# Shaping a helical minibinder for a putative NADH dehydrogenase-like protein

A glutamate projects from a helix in the middle of this site, its negative charge set among largely hydrophobic neighbours, with strands on one side and loops on the other. The target is a putative NADH dehydrogenase-like protein from Candidatus Promineifilum, possibly a single domain of it. The binder has 74 residues, mostly in two helices.

Target sequence: MNGPNYLERAETILAQWLGELTRPQANRINVAIEAADLLPAIHALVDARWGYLAAITGLDPGEATGALWVLYHFAEGAAVVTLQVTVPREQPVVPTIRDLIPLAGIYEQELGEVLGVGISGAPVGGRLFLPDDWPDDVYPLRKEFQPA

Starting binder: GSSGGLSAKELMKMLEEGHAIRMQFIEDKMQIFKDKGVATDKMVEIFQELQKENEMIYEQQMEAARKREEEENQ

Structure prediction before any mutation:
């Protein structure tokens, strides 16, 4: 059983940054991480060679919260570790991780386009996902969005 | 030496499971955009390219694991 217990290893790697931890499934943990701790935490996972970045997901939990959530999903075998960052809805910004994980750039661009989260330290680019004539400041994954 | 406690067969199973999880994340993202009525041809193409990149990485990992299995069987 030692080799497949990836989640215990991930918890050890992330021990100094653990905030609220939940276990939505047997092979999944969700760990709340402060935005300022995101780069150090991901750097630790990369240095330990724990898994791969599977996705970056942006979620809008509702305007009443004053927040948006950004979820960094790492997978190793069947195990998933999700780092959850909460950002203020009015100035939602996370640091780029693309110097550590180049593939993240595609997901970061998606996040900015569809949820309006700024990516500090990333180059400013044109649209990759939404059509060129999409209205500025309209984010389809925000709760207030109403398709035409 | 540095096997880390996984046989080549166990490594291949874990690579397959990890690959399935990464592909499922991309499928789930596409479904969210479809459900909100905002999936575009451009968006689908980008997610398909991400799937192709993940498939290429998976095939490289599996090739290395198969070579390791051949060495273990000699």
């Amino acid at each position: 059983m030692n080799g497949p217990n990836y989640l215990e290893r991930a918890e050890t790697i992330l021990a100094q940054w653990l905030g609220e931890l939940t276990r939505p499934q047997a092979n999944r943990i969700n760990v709340a991480i402060e935005a300022a701790d995101l780069l150090p935490a991901i750097h630790a996972l990369v240095d330990a060679r724990w898994g791969y970045l599977a996705a970056i997901t942006g979620l809008d939990p509702g305007e009443a919260t004053g927040a948006l959530w950004v979820l960094y999903h790492f997978a190793e075998g069947a195990a998933v570790v999700t780092l959850q960052v909460t950002v203020p809805r009015e100035q939602p910004v996370v640091p780029t991780i693309r110097d550590l994980i180049p593939l993240a750039g595609i997901y970061e661009q998606e996040l900015g386009e569809v949820l309006g989260v700024g990516i500090s330290g990333a180059p400013v680019g044109g649209r990759l996902f939404l059509p060129d004539d999409w209205p500025d400041d309209v984010y389809p994954l925000r709760k207030e969005f109403q398709p035409a | 030496g540095s096997s880390g406690g996984l046989s080549a067969k166990e490594l291949m199973k874990m690579l397959e499971e990890g690959h399935a999880i990464r592909m499922q994340f991309i499928e789930d993202k596409m479904q969210i955009f479809k459900d909100k009525g905002v999936a575009t041809d451009k968006m689908v193409e980008i997610f398909q390219e991400l799937q192709k990149e993940n498939e290429m990485i998976y095939e490289q990992q599996m090739e290395a694991a198969r070579k390791r299995e051949e060495e273990e069987n000699q």

All structures and outcomes here are model predictions, and none comes from an experiment. A script chooses the substitutions, which are always in the binder. Each variant is compared with the parent sequence, meaning the best design up to that point.

## Around the target's E110

What does F33→Y do in the binder's first helix? It brings a predicted gain and joins the parent sequence. The phenylalanine lies against the target's E110, V114 and L141. Tyrosine keeps those contacts and adds a hydrogen bond to E110, so the likely benefit is a hydroxyl that pairs with the carboxylate while the ring still covers the hydrophobic surface.

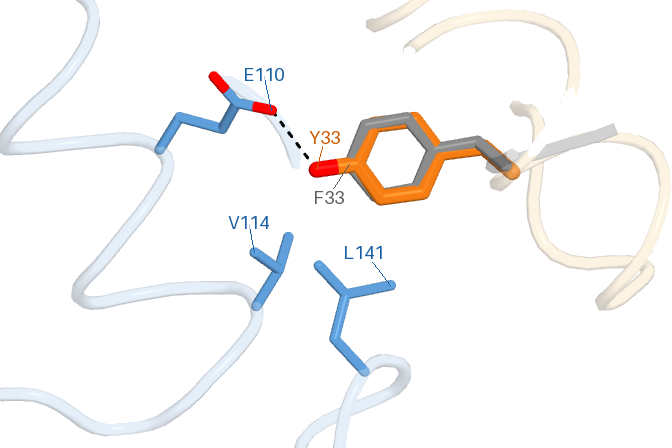
F33→Y beside the target's E110, V114 and L141, with the old side chain gray, the new one orange and target residues blue. Dashes in these pictures mark polar contacts in a single prediction; a bond that most other predictions lack is treated as absent in the text.

How does F47→A fare in the second helix? The prediction hardly moves, and the parent sequence stands. The ring rests on the target's E110 and F129, whereas alanine makes no lasting contact. The binder's K42 picks up F129, while its K29 loses the target's Y107. Despite its central position, this ring appears dispensable.

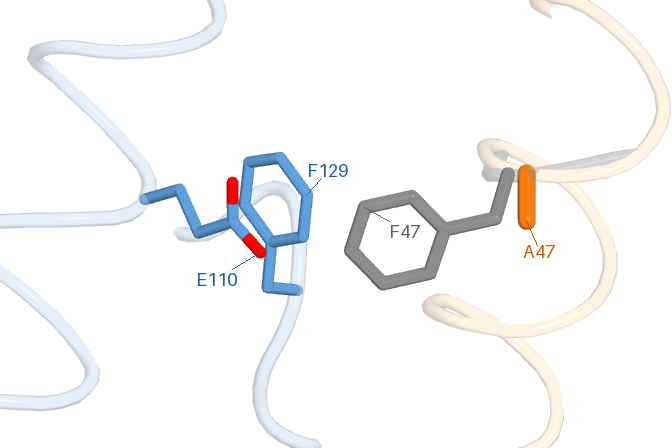
F47→A near the target's E110 and F129.

What about E17→T/K29→V/Y33→K, all in the first helix? The predicted loss is large, and the model cannot place this binder reliably. In the parent sequence, E17 touches the target's A78, Y33 hydrogen-bonds to E110, and K29 forms both a salt bridge with E110 and a hydrogen bond to the I56 backbone. Valine can make neither of lysine's bonds. Replacing K29 and Y33 together is a plausible cause, though no substitution is isolated.

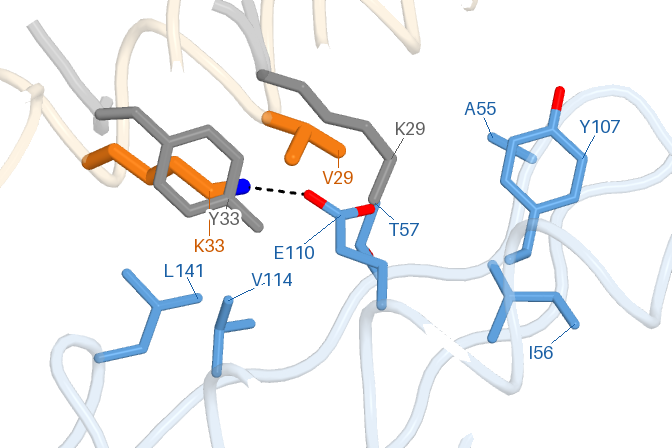
K29→V and Y33→K with the target's I56, Y107, E110, V114 and L141.

Where does E17→D/F25→I lead? It leads to a predicted loss. Aspartate still reaches the target's A78. The binder's F25, however, spreads over A54, A55 and H73 on the target's strands, and isoleucine retains only H73. The binder's K29 also loses its packing against E110. The branched side chain probably covers these strands less well than a flat ring.

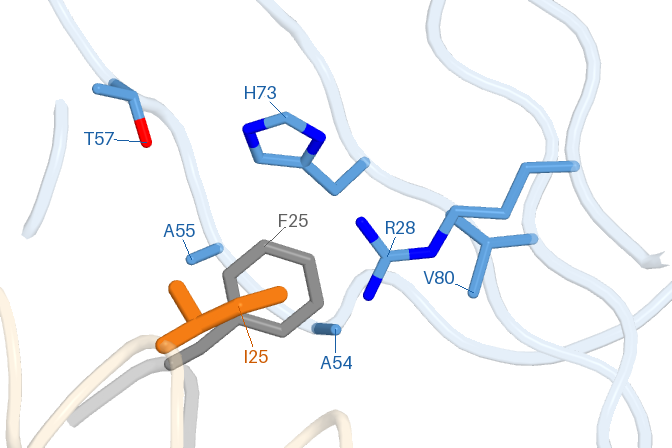
F25→I over the target's A54, A55, H73 and V80.

What follows from K36→I/F47→K? A large loss is predicted. Near the end of the first helix, position 36 trades the target's L141 for P140. The new K47 forms a salt bridge with E110 but gives up F129, and the binder's K29 loses Y107. Since alanine is tolerated at 47, the missing ring is an unlikely explanation. Burying another charge may be costly, or I36 may be responsible.

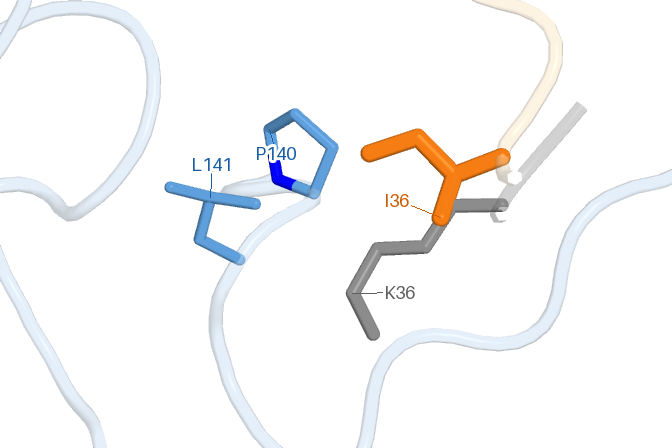
K36→I beside the target's P140 and L141.

## The Y6 edge and the adjoining strands

Does E10→N/M14→I matter, early in the first helix? The predicted outcome is level, so neither is kept. Position 10 has no stable partner in either form. M14 touches the target's Y6, while isoleucine meets G77 instead, apparently an even exchange of nonpolar contacts. Farther away, the binder's K42 loses a hydrogen bond to the R127 backbone.

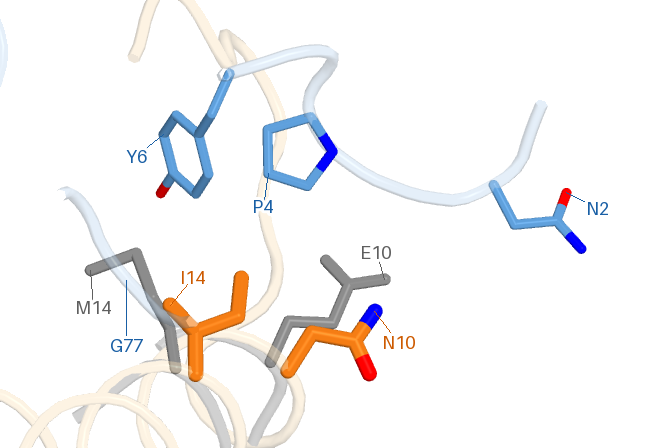
M14→I and E10→N near the target's N2, P4, Y6 and G77.

How does K13→L/F25→I compare? This pair gives a predicted loss. The binder's K13 only grazes the target's M1, and leucine finds no regular partner. I25 merely brushes A55 where the ring covers A54, A55 and H73, and the binder's K29 again loses packing against E110. Both variants containing I25 fall behind, which points toward that shared substitution.

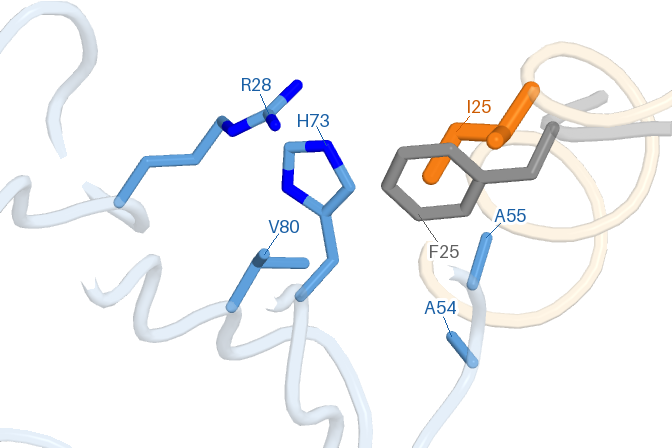
F25→I with the target's R28, A54, A55, H73 and V80.

What comes of S2→R/M14→H? The result is a predicted gain, and both enter the parent sequence. Position 2, in the binder's opening loop, stays clear of the target. Histidine keeps methionine's contact with the target's Y6, extends to E76 and G77, and hydrogen-bonds to E76, although the binder's V38 loses W134. A small polar ring seems well suited to this aromatic and acidic edge, but its effect is not separated from that of R2.

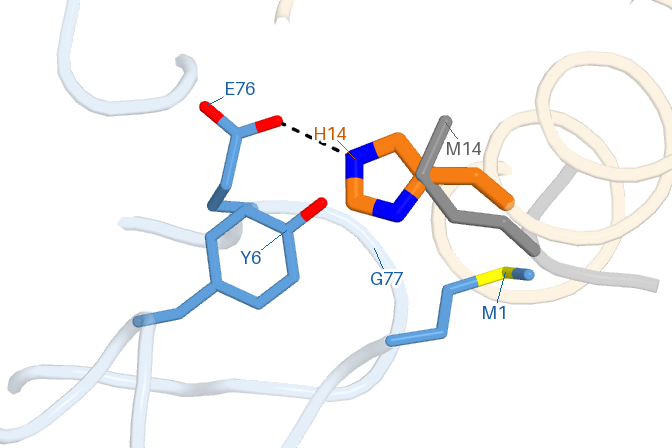
M14→H among the target's M1, Y6, E76 and G77.

## Across the strands and the central helix

What is the effect of E17→R/K29→R/L50→I? Together they produce a predicted loss. R17 adds the target's G77 to its A78 contact. R29 keeps the E110 salt bridge and touches T57, but lacks lysine's hydrogen bond to the I56 backbone and its packing against Y107 and E110. In the second helix, I50 only skims I106 and Y107, where leucine sits firmly. The binder's V38 regains W134. Preserving charge or hydrophobicity seems insufficient when shape changes.

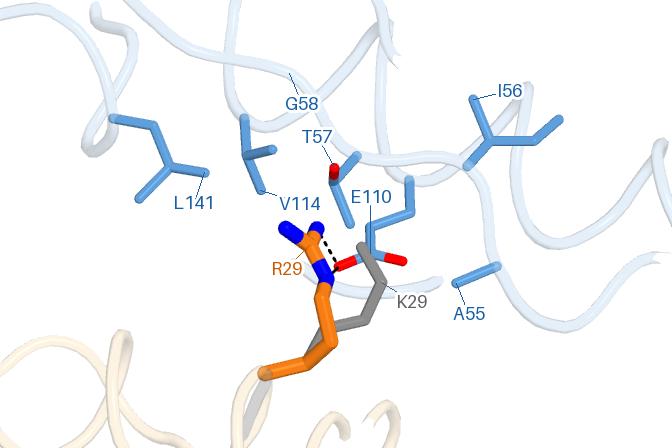
K29→R near the target's I56, T57 and E110.

Does G1→S make a difference? The prediction is essentially unchanged, and glycine stays. Neither residue, at the very tip of the binder's opening loop, holds a contact with the target, so the added hydroxyl has no evident partner.

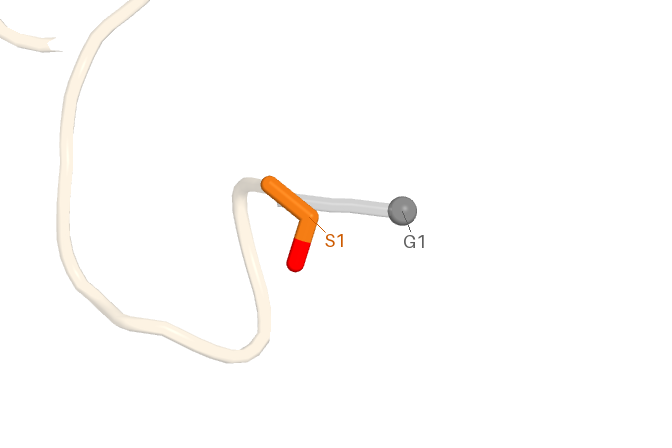
G1→S, with the old binder laid onto the new pose and no target residue near enough to draw.

What happens with F25→L alone? The model predicts a large loss. Leucine still touches the target's A54, A55 and H73, and the only contact dropped is between the binder's I21 and the target's A75. The contacts do not explain so large an effect. A flat aromatic face may fit here in a way that leucine cannot reproduce.

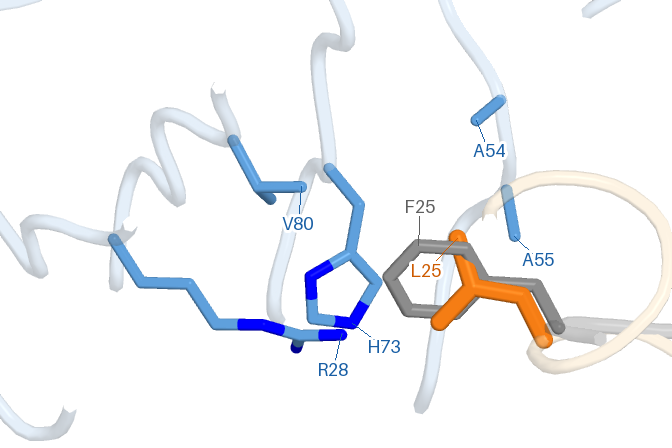
F25→L over the target's A54, A55, H73 and V80.

How does H14→Y/F47→N turn out? Here the predicted loss is large. Tyrosine keeps the hydrogen bond to the target's E76 and the contact with G77, but loses Y6. N47 engages neither E110 nor F129. The first helix also changes partners: G18 and R22 gain the target's Y52, R22 loses A54, I21 moves from A75 to A78, and K29 loses Y107. As with lysine, a polar group at 47 may be poorly accommodated, though the bulkier ring at 14 could also be at fault.

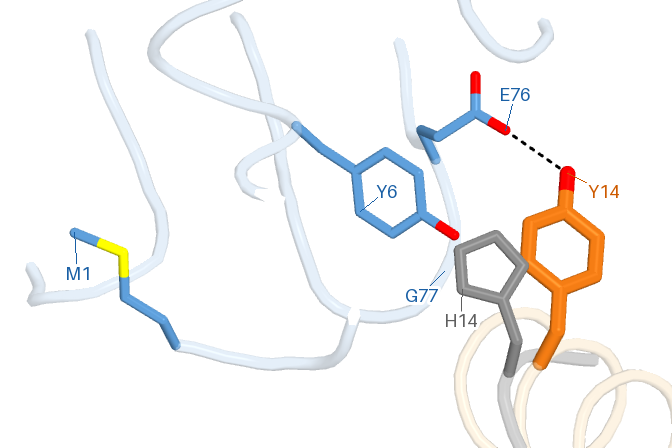
H14→Y beside the target's Y6, E76 and G77.

What does L6→F/I21→L/K42→L bring? It brings a predicted loss. In the opening loop, F6 settles against the target's Y6, which leucine only grazes. Position 21 shifts from A75 to A78 and V80. At the start of the second helix, K42 hydrogen-bonds to the R127 and L130 backbones and forms a salt bridge with D132, whereas leucine just brushes L128. Elsewhere the binder gains contacts with Y52 and P140 and loses others with A54 and I106. Removing the lysine's polar network is a likely cost, though it is not tested alone.

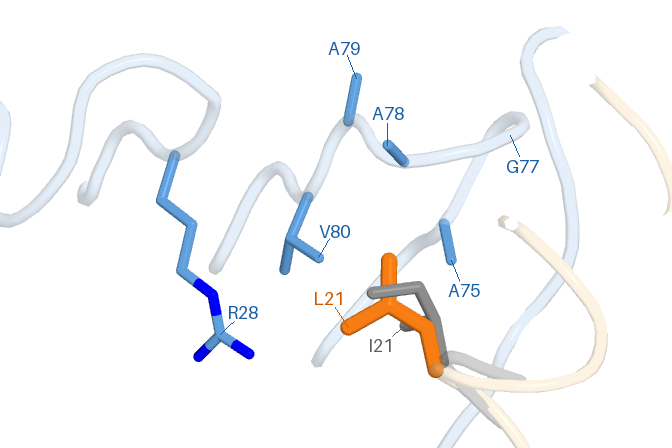
I21→L near the target's A75, A78 and V80.

And F25→T on its own? A loss is predicted. The small, polar threonine only skims the target's A54 and A55 and no longer reaches H73. Isoleucine, leucine and threonine variants all trail phenylalanine, which suggests a need for the broad ring. Why leucine fares worse than threonine is unclear.

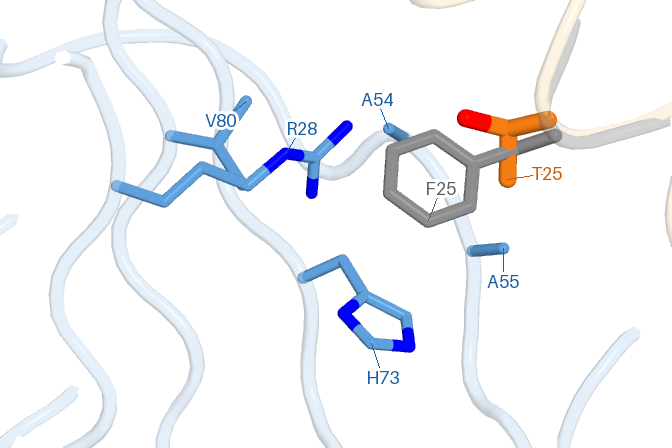
F25→T over the target's A54, A55, H73 and V80.

## The loops and rim of the site

What results from I21→V/V38→L/M43→A? The combination yields a predicted gain, and all three pass into the parent sequence. V21 keeps the target's A75 and adds A78. In the loop between the binder's helices, L38 meets W134 and P140, where valine meets P140 and F145. A43 still touches F129, as methionine does.

The neighbours adjust too. The binder's Y33 exchanges V114 and L141 for F129, E17 gains G77, L50 gains L103, and T40 loses P131. Smaller side chains on the helices and a longer one in the loop may let the binder seat better, but the credit belongs to the set.

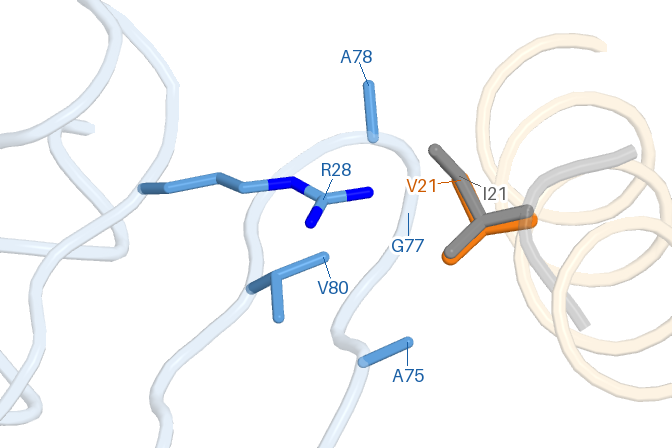
I21→V near the target's A75, G77, A78 and V80.

Does G1→S/G4→L change anything? The prediction stays about even, and neither is adopted. S1 again has no partner. L4 brushes the target's M1, Y6 and E76, where glycine makes no lasting contact. Such glancing touches from the opening loop probably bury too little surface to matter.

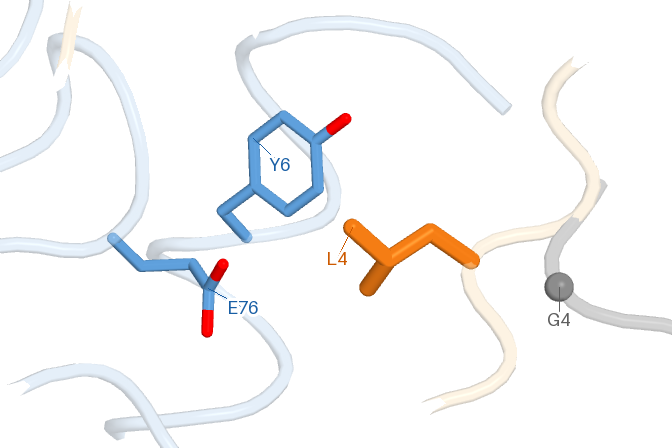
G4→L near the target's Y6 and E76.

How about E49→M in the second helix? There is no clear predicted gain or loss, so glutamate remains. It has no regular target contact, while methionine reaches the target's I106. The binder's L50 already covers that residue, which may leave little to add.

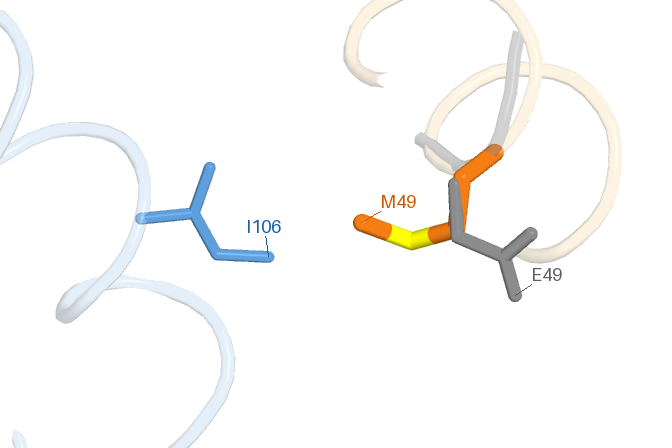
E49→M beside the target's I106.

What does I26→L do in the first helix? The predicted result matches the parent sequence, which is retained. Isoleucine grazes the target's Y107 and leucine lies more fully against it. Either hydrophobic side chain seems adequate here.

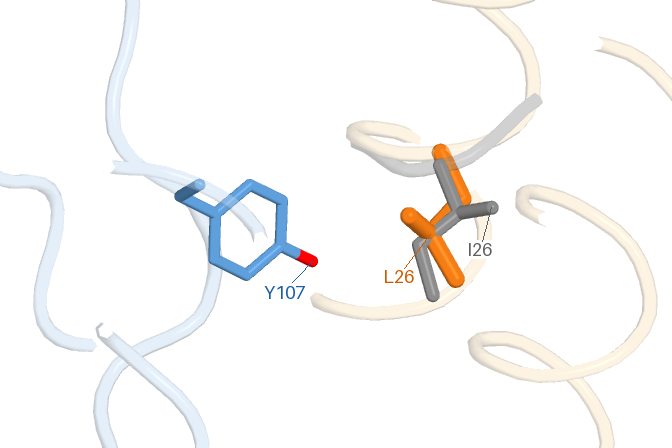
I26→L beside the target's Y107.

What comes of combining G4→L/E49→M/E71→A? The prediction holds steady, and none is carried forward. L4 skims the target's Y6 and E76, and M49 again meets I106. Position 71, at the far end of the second helix, stays off the target in both forms. Substitutions that look neutral apart look neutral together.

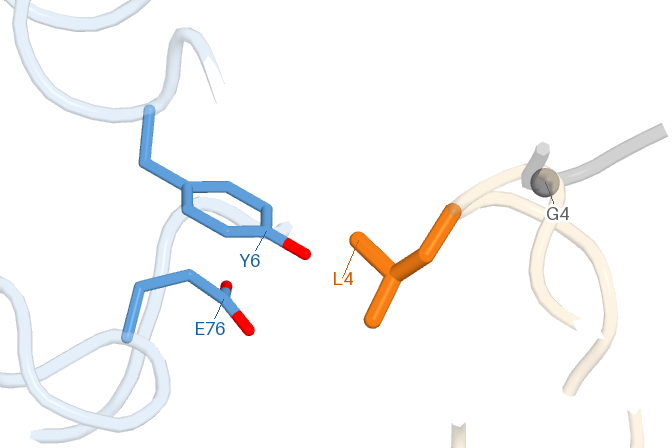
G4→L with the target's Y6 and E76.

## The whole interface

The best design overall carries S2→R/M14→H/I21→V/F33→Y/V38→L/M43→A. It shows a large predicted gain over the start, and the model is confident in its interface.

Final binder: GRSGGLSAKELMKHLEEGHAVRMQFIEDKMQIYKDKGLATDKAVEIFQELQKENEMIYEQQMEAARKREEEENQ

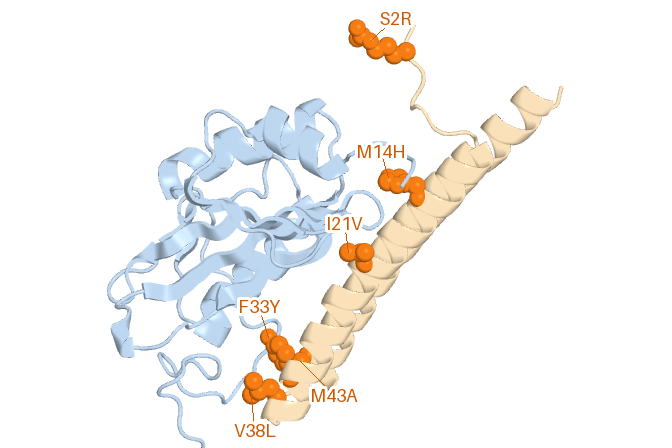
The whole final complex, with the target pale blue, the binder pale orange and side chains that differ from the start as orange spheres.

What does this target want from a binder? At its E110, the predictions favor a tyrosine at binder position 33, offering both a ring and a hydrogen bond, and a lysine at 29 that also reaches the I56 backbone. Over the target's A54, A55 and H73 they strongly favor phenylalanine at 25. Toward the edges, the favored design uses histidine at 14 for the target's Y6 and E76, and lysine at 42 for D132 and the nearby backbone.

The remaining fit is mostly hydrophobic. The binder's small V21 and A43 meet the target's A75 and F129, its L38 meets W134 and P140, and its I46 and L50 cover L128, F129, I106 and Y107. Apart from positions 25 and 33, these preferences rest on combined substitutions or modelled contacts.

The predictions argue against aliphatic or small replacements for F25 and, less directly, against replacing K29 or K42 or putting a charged or polar residue at 47, where alanine is tolerated. Extra hydrophobic contacts from positions 4, 26 and 49 bring no predicted benefit.